# Fitting a minibinder to a putative esterase/lipase

The site on this putative esterase/lipase from the Terrabacteria group posed a twofold chemical problem: covering hydrophobic side chains spread over helices and strands, and satisfying the backbone hydrogen-bonding groups along a strand edge. All structures and binding outcomes here were computed, and none was measured.

Target: MNAHSILPGAEPFFFEGNEVGVLVSHGFTGTTQSVRFLGEVLAQKGGFTVIGPRLKGHGTTPQDMAESTAADWIASVEDAMQTLQKRCKKLFITGL

Starting 82-residue binder: GSPRAPELIVDDTNEPVERKLAQMSDPEERARFLEALYEAAVELIQNPGTARSATIELPDGDRLRLEVVETDDPDIYFIIIV

A model of the two together, with the target as the first chain:
Amino acid sequence: MNAHSILPGAEPFFFEGNEVGVLVSHGFTGTTQSVRFLGEVLAQKGGFTVIGPRLKGHGTTPQDMAESTAADWIASVEDAMQTLQKRCKKLFITGL
Amino acid sequence: GSPRAPELIVDDTNEPVERKLAQMSDPEERARFLEALYEAAVELIQNPGTARSATIELPDGDRLRLEVVETDDPDIYFIIIV
């Protein structure tokens, strides 16, 4: 099993809100830490349901990153989108 | 249709927010800039539509513009910096 510990601050996040969902994706060279403040503002000021997925291979170790593929990263985003789609009528995707 | 995750990766290579933050030495200026940027994002999300945008003008004459971009799915949108 290739489990790698998630670095502090790189954990995925989810903020429950209304029927407008926002997926906040970090770039493939970053972690959820770089977008967490945006996610907090969206949830607190907008009332949106917000998910910040951790892309597989990110926020752990360089070896974990090297073992991951673009397909893994896409699947991480798709899983987060499915989570939002179960709860929300509209989705916005951003990585500001 | 599946979201276009590779397009989110392309946005990572265009780091205008990080570049502008690196140019700001005053922590209060940086906080005001981020607050303005993220509040603009909230407003765009609350009022979705084609070509909807918000512009943040910076002291050096530079601009950051947020745009809502439609996808093939009428219930899914992107917010990008242009």

In the starting model, the binder's third strand paired with target Leu91 and Ile93, its second helix lay across a hydrophobic patch, and its first helix touched target Gly27 and Ile74. Each mutant of the binder was compared with the parent, the best design up to that point.

## Pro48Ser + Asp75Asn

This mutant was a better predicted binder and became the parent. Both loop positions kept their roles, Ser48 against target Phe92 and Asn75 backbone-bonded to target Leu91. The gains lay in the first helix, where Glu7 reached target Ile74 and Val10 reached target Phe28 and Leu55, so any benefit was probably indirect.

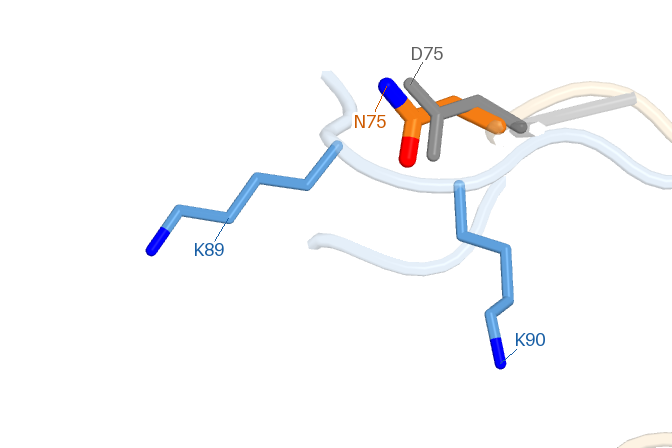
Asp75Asn near target Lys89 and Lys90, with the old side chain gray, the new one orange and target residues blue. In every panel, a dashed line is a polar contact in that particular model; the discussion ignores those that don't recur across predictions.

## Gln46Ala + Tyr77Leu

Predicted binding was essentially unchanged, and the parent stayed. Ala46, in the second helix, largely gave up glutamine's contact with target Phe48. On the third strand, Leu77 preserved tyrosine's backbone bonds and its packing against target Lys90 and Phe92, suggesting that the ring was dispensable.

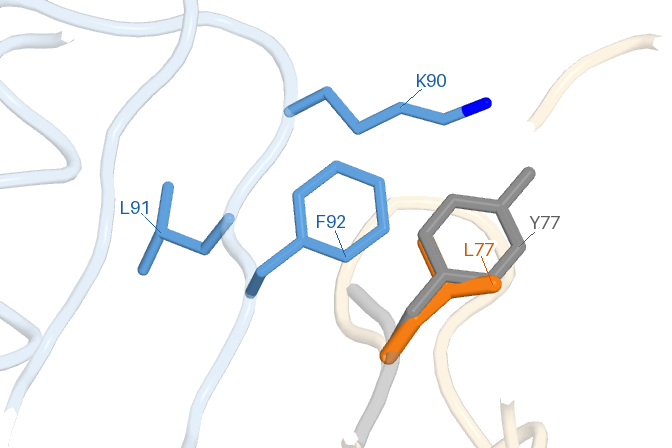
Tyr77Leu beside target Lys90, Leu91 and Phe92.

## Val10Ser + Ile45Phe

The pair ranked far worse and was dropped. Ser10 lost valine's hold on target Phe28 and Leu55. In the second helix, Ile45 had nestled among target Val22, Phe48 and Phe92, but phenylalanine reached only Phe92, and the binder shifted. The ring may have fitted poorly, although serine's lost contacts could also have contributed.

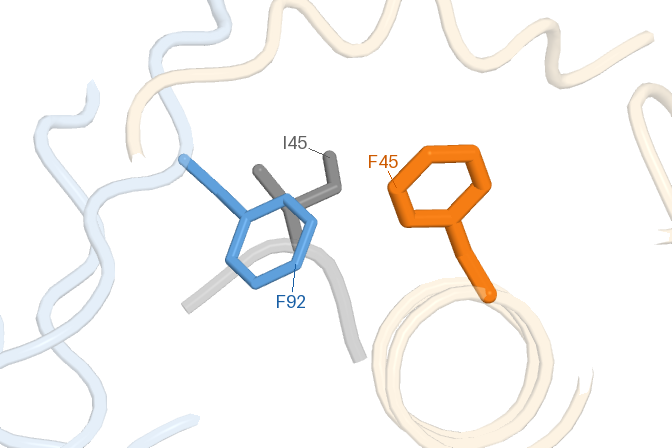
Ile45Phe near target Phe92, with the old binder overlaid on the new pose.

## Asn75Trp + Ile76Ser

These mutations were predicted to impair binding and were not kept. Trp75 added packing against target Met81, Gln85 and Leu91, while Ser76, on the third strand, lost target Met81 and Ile93. Bulk in the loop apparently could not make up for the missing isoleucine and loosened first-helix contacts.

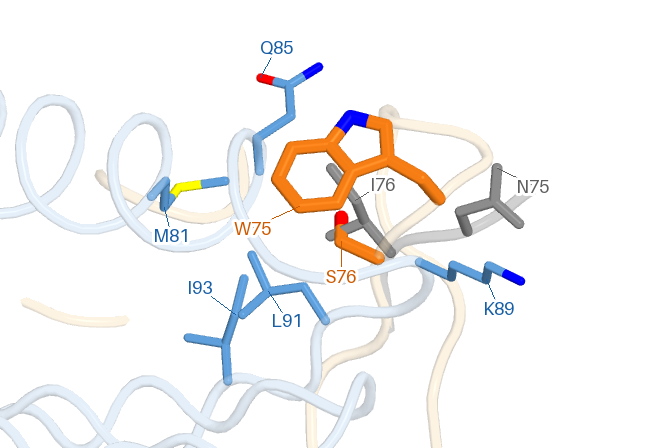
Asn75Trp + Ile76Ser among target Met81, Gln85, Lys89, Leu91 and Ile93.

## Val10Ile + Tyr77Asp

The mutant ranked level with the parent, which was retained. Ile10 exchanged target Phe28 and Leu55 for Ile74. Asp77 formed a salt bridge with target Lys90 and kept the strand pairing. As with leucine, the backbone at position 77 seemed to matter more than the side chain.

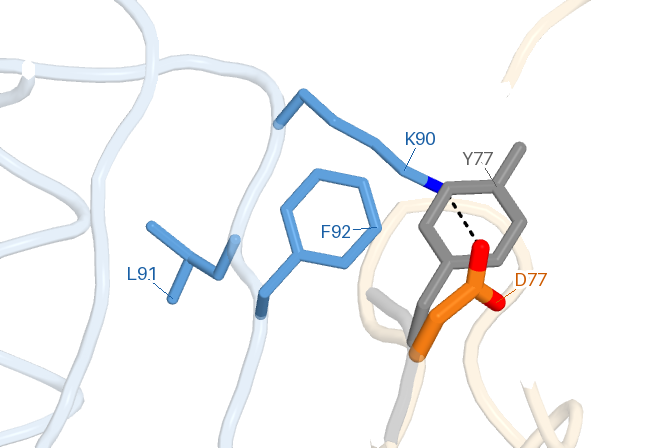
Tyr77Asp alongside target Lys90, Leu91 and Phe92.

## Pro6Ala + Pro16Val + Ala41His

Predicted binding was stronger, and all three mutations were carried forward. In the second helix, Ala41 had only grazed target Leu96, whereas histidine packed against target Leu38 and Thr94 and hydrogen-bonded to the latter, plausibly suiting this partly polar spot. In the first helix, Ala6 surrendered target Ile74 and Val77, while Pro3 settled onto target Val77, Glu78 and Met81. Position 16 had no stable contact before or after. Credit could not be assigned to one mutation.

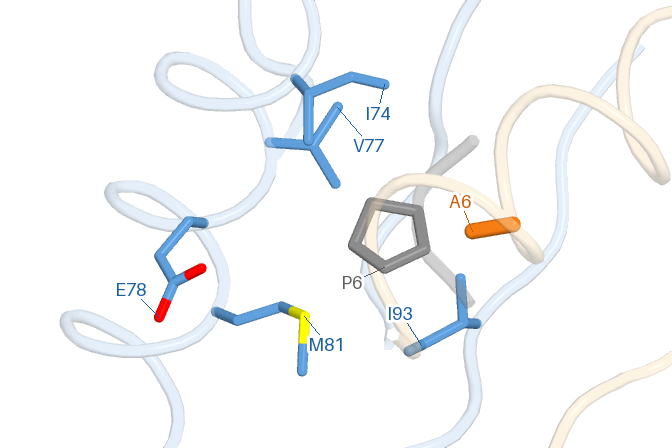
Pro6Ala with target Ile74, Val77, Glu78, Met81 and Ile93.

## Glu7Ala + Ile79Leu

This mutant was a poorer predicted binder and was set aside. Alanine removed glutamate's hydrogen bond to target Ser25 and its packing on target Ile74. Leu79, on the third strand, stayed paired with target Ile93 but traded Phe92 for Thr94. Either loss could have accounted for the decline.

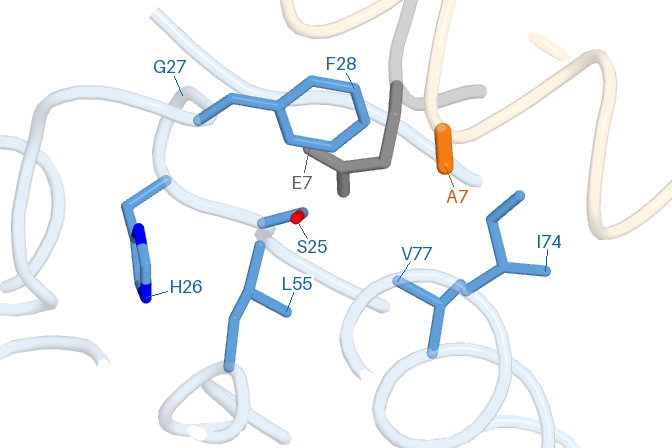
Glu7Ala near target Ser25, His26, Gly27, Phe28, Leu55, Ile74 and Val77.

## Ile45Gln + Ile79Met

Predicted binding was much weaker, so the parent stood. Both new side chains kept their predecessors' partners, yet the binder moved and Pro3 left the target helix. The contacts at the mutated positions did not explain the drop; placing a polar amide among target Val22, Phe48 and Phe92 may have been costly.

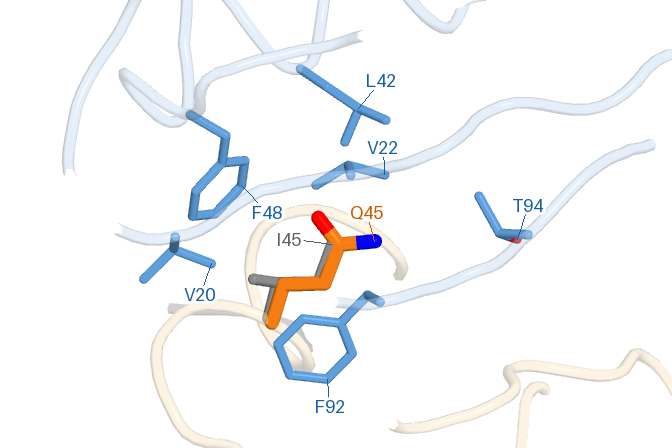
Ile45Gln amid target Val20, Val22, Leu42, Phe48, Phe92 and Thr94.

## His41Ala + Ile45Leu

The combination ranked worse and was discarded. Returning to Ala41 removed the contacts with target Leu38 and Thr94, hydrogen bond included. Leu45 held target Phe48 and Phe92 but missed Val22, hinting that shape mattered there as well as hydrophobicity.

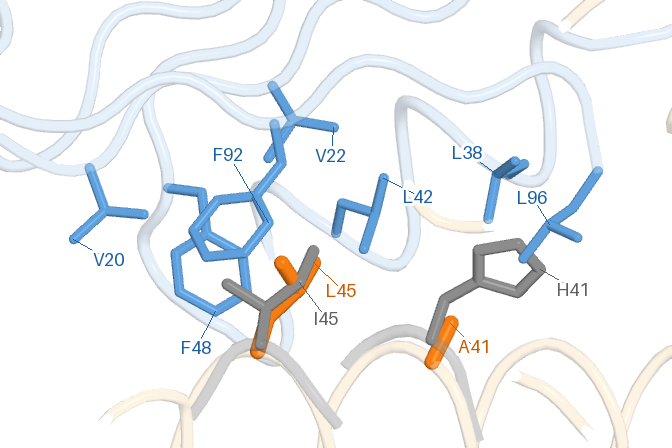
His41Ala + Ile45Leu with target Val20, Val22, Leu38, Leu42, Phe48, Phe92 and Leu96.

## Asn14Tyr + Tyr38Phe

These changes were predicted to diminish binding and went no further. In the first helix, Tyr14 made less contact with target Leu96 than asparagine had, and Pro3 lost its packing. In the second, Phe38 still covered target Phe37, Leu38 and Val41. The first helix was therefore the likelier source of trouble.

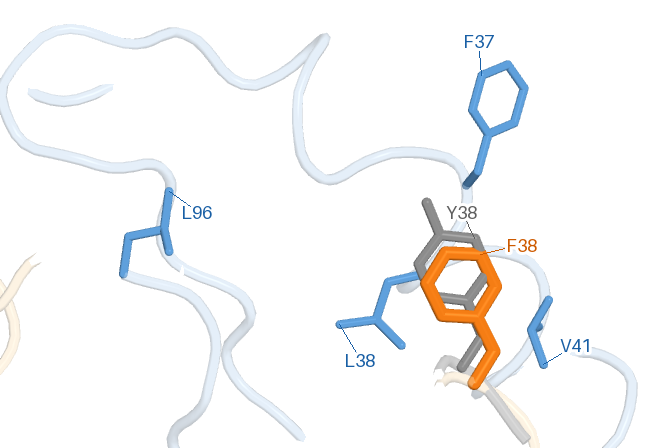
Tyr38Phe with target Phe37, Leu38, Val41 and Leu96.

## Ser48Val + Asp73Ser

Predicted binding held steady, and the parent remained. Val48 rested on target Phe92 as serine had, and Ser73 lost only a glancing contact with target Gln85. Both loop positions appeared to tolerate modest changes.

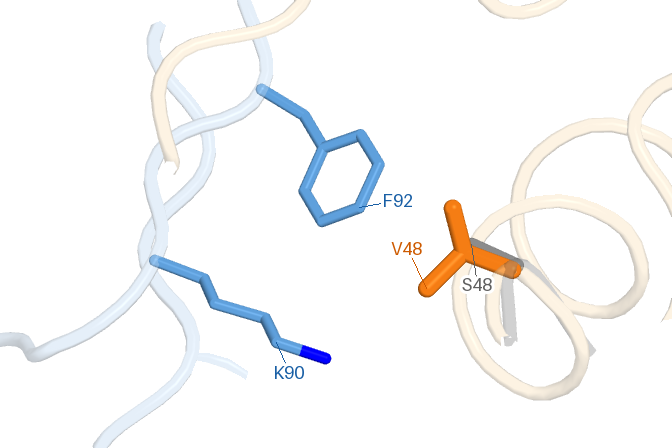
Ser48Val next to target Lys90 and Phe92.

## Glu39Arg + Phe78Asn

A poorer predicted binder resulted, and it was not adopted. Reversing the charge at position 39, in the second helix, abolished the salt bridge to target Lys45. On the third strand, Asn78 scarcely reached target Ile93, which phenylalanine had covered. Both losses probably counted.

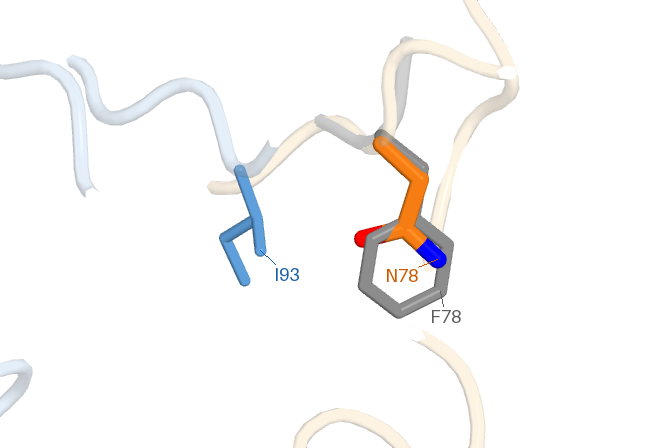
Phe78Asn beside target Ile93.

## Ile45Leu + Ser48Phe + Asn75Gln

This triple mutant ranked below the parent and was left behind. Leu45 again missed target Val22. The binder's new Phe48 added target Lys90 to its Phe92 contact, and Gln75 kept the backbone bond to target Leu91. Leucine's fit was a recurring suspect, though binder Glu7 also lost its bond to target Ser25.

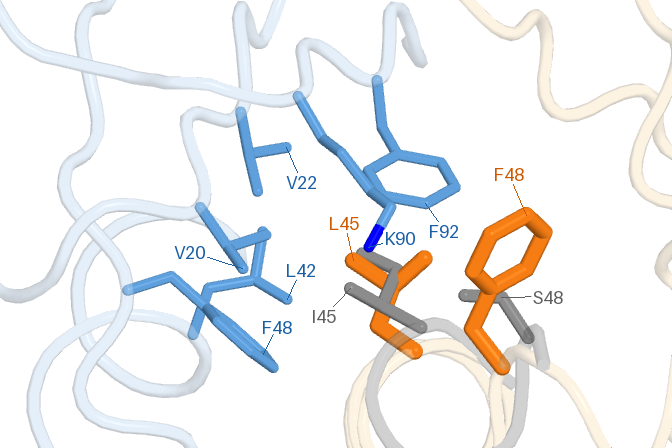
Ile45Leu + Ser48Phe among target Val20, Val22, Leu42, Phe48, Lys90 and Phe92.

## Pro3Ala + Thr13Asn

These first-helix mutations were predicted to improve binding and entered the parent. Ala3 kept target Val77 and Glu78 while releasing Met81. Thr13 had only brushed target Gly95 and Leu96, but asparagine hydrogen-bonded to the Gly95 backbone. Binder Val17 also gained target Leu96, and Ile79 a backbone bond to target Thr94, suggesting a snugger fit along that strand.

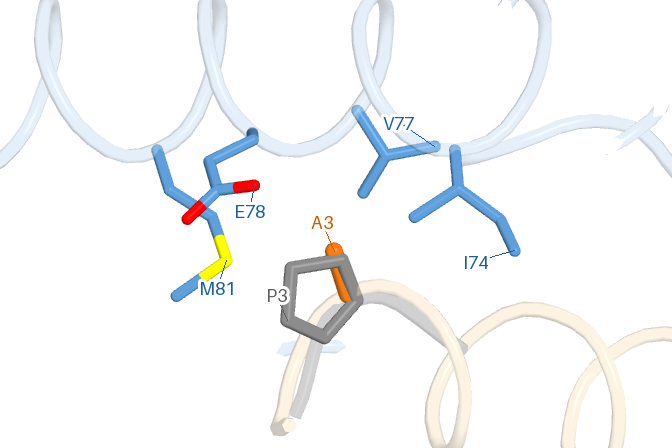
Pro3Ala near target Ile74, Val77, Glu78 and Met81.

## Asp73Pro + Ile79Lys

Weaker predicted binding ruled this mutant out. Pro73 lost only the marginal contact with target Gln85. Lys79, however, lost the packing on target Phe92 and the backbone bonds to target Ile93 and Thr94. A flexible, charged side chain probably suited this stretch of strand poorly.

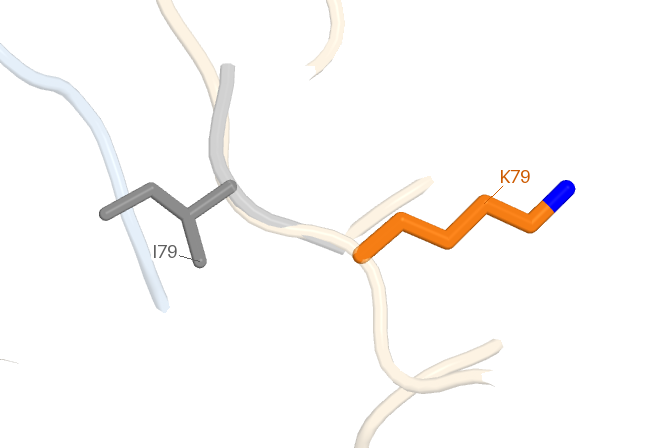
Ile79Lys, with the old binder overlaid on the new pose and no target residue close enough to draw.

## Arg4Gln + Leu37Tyr

The mutant ranked worse, leaving the parent in place. Gln4 still touched target Ile74, and Tyr37, in the second helix, still touched target Leu96. However, binder Val10 and Asn14 lost Leu96, and Asn13 lost its bond to target Gly95. The larger ring may have crowded the first helix away.

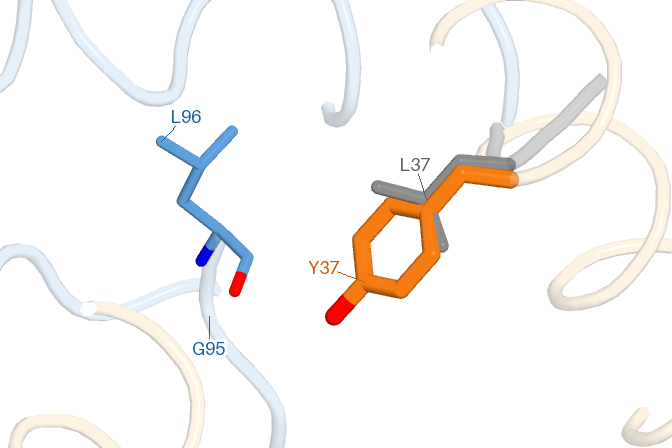
Leu37Tyr beside target Gly95 and Leu96.

## What the predictions favor on this target

The best design combined Pro3Ala + Pro6Ala + Thr13Asn + Pro16Val + Ala41His + Pro48Ser + Asp75Asn. It ranked far above the start, and its interface was predicted with confidence.

Final binder: GSARAAELIVDDNNEVVERKLAQMSDPEERARFLEALYEAHVELIQNSGTARSATIELPDGDRLRLEVVETDDPNIYFIIIV

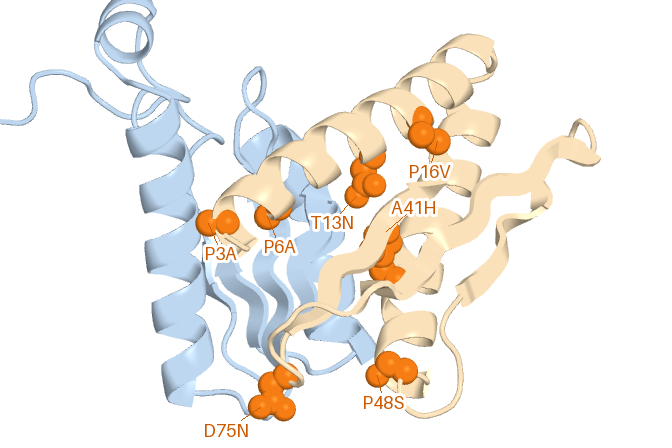
The final complex, with the target pale blue, the binder pale orange and side chains that differ from the start as orange spheres.

Because mutations always came in groups, these preferences remained inferences. The predictions favored a binder strand paired with target Leu91, Ile93 and Thr94, carrying hydrophobic side chains at 76 and 78 and isoleucine at 79. They also favored isoleucine at 45, among target Val22, Phe48 and Phe92. Every mutant that replaced Ile45 or Ile79 ranked worse, even with leucine.

Around that core, the preferred binder had an aromatic ring at 38 over target Phe37, Leu38 and Val41, and aliphatic residues at 10 and 37 near target Leu96. Its polar groups had specific target partners: Glu7 with Ser25, Asn13 with Gly95, Glu39 with Lys45 and His41 with Thr94. Position 77 accepted varied side chains while its backbone stayed paired. The predictions argued against polar replacements at the hydrophobic positions, charge reversal at 39, and new rings at 14, 37, 45, 48 or 75.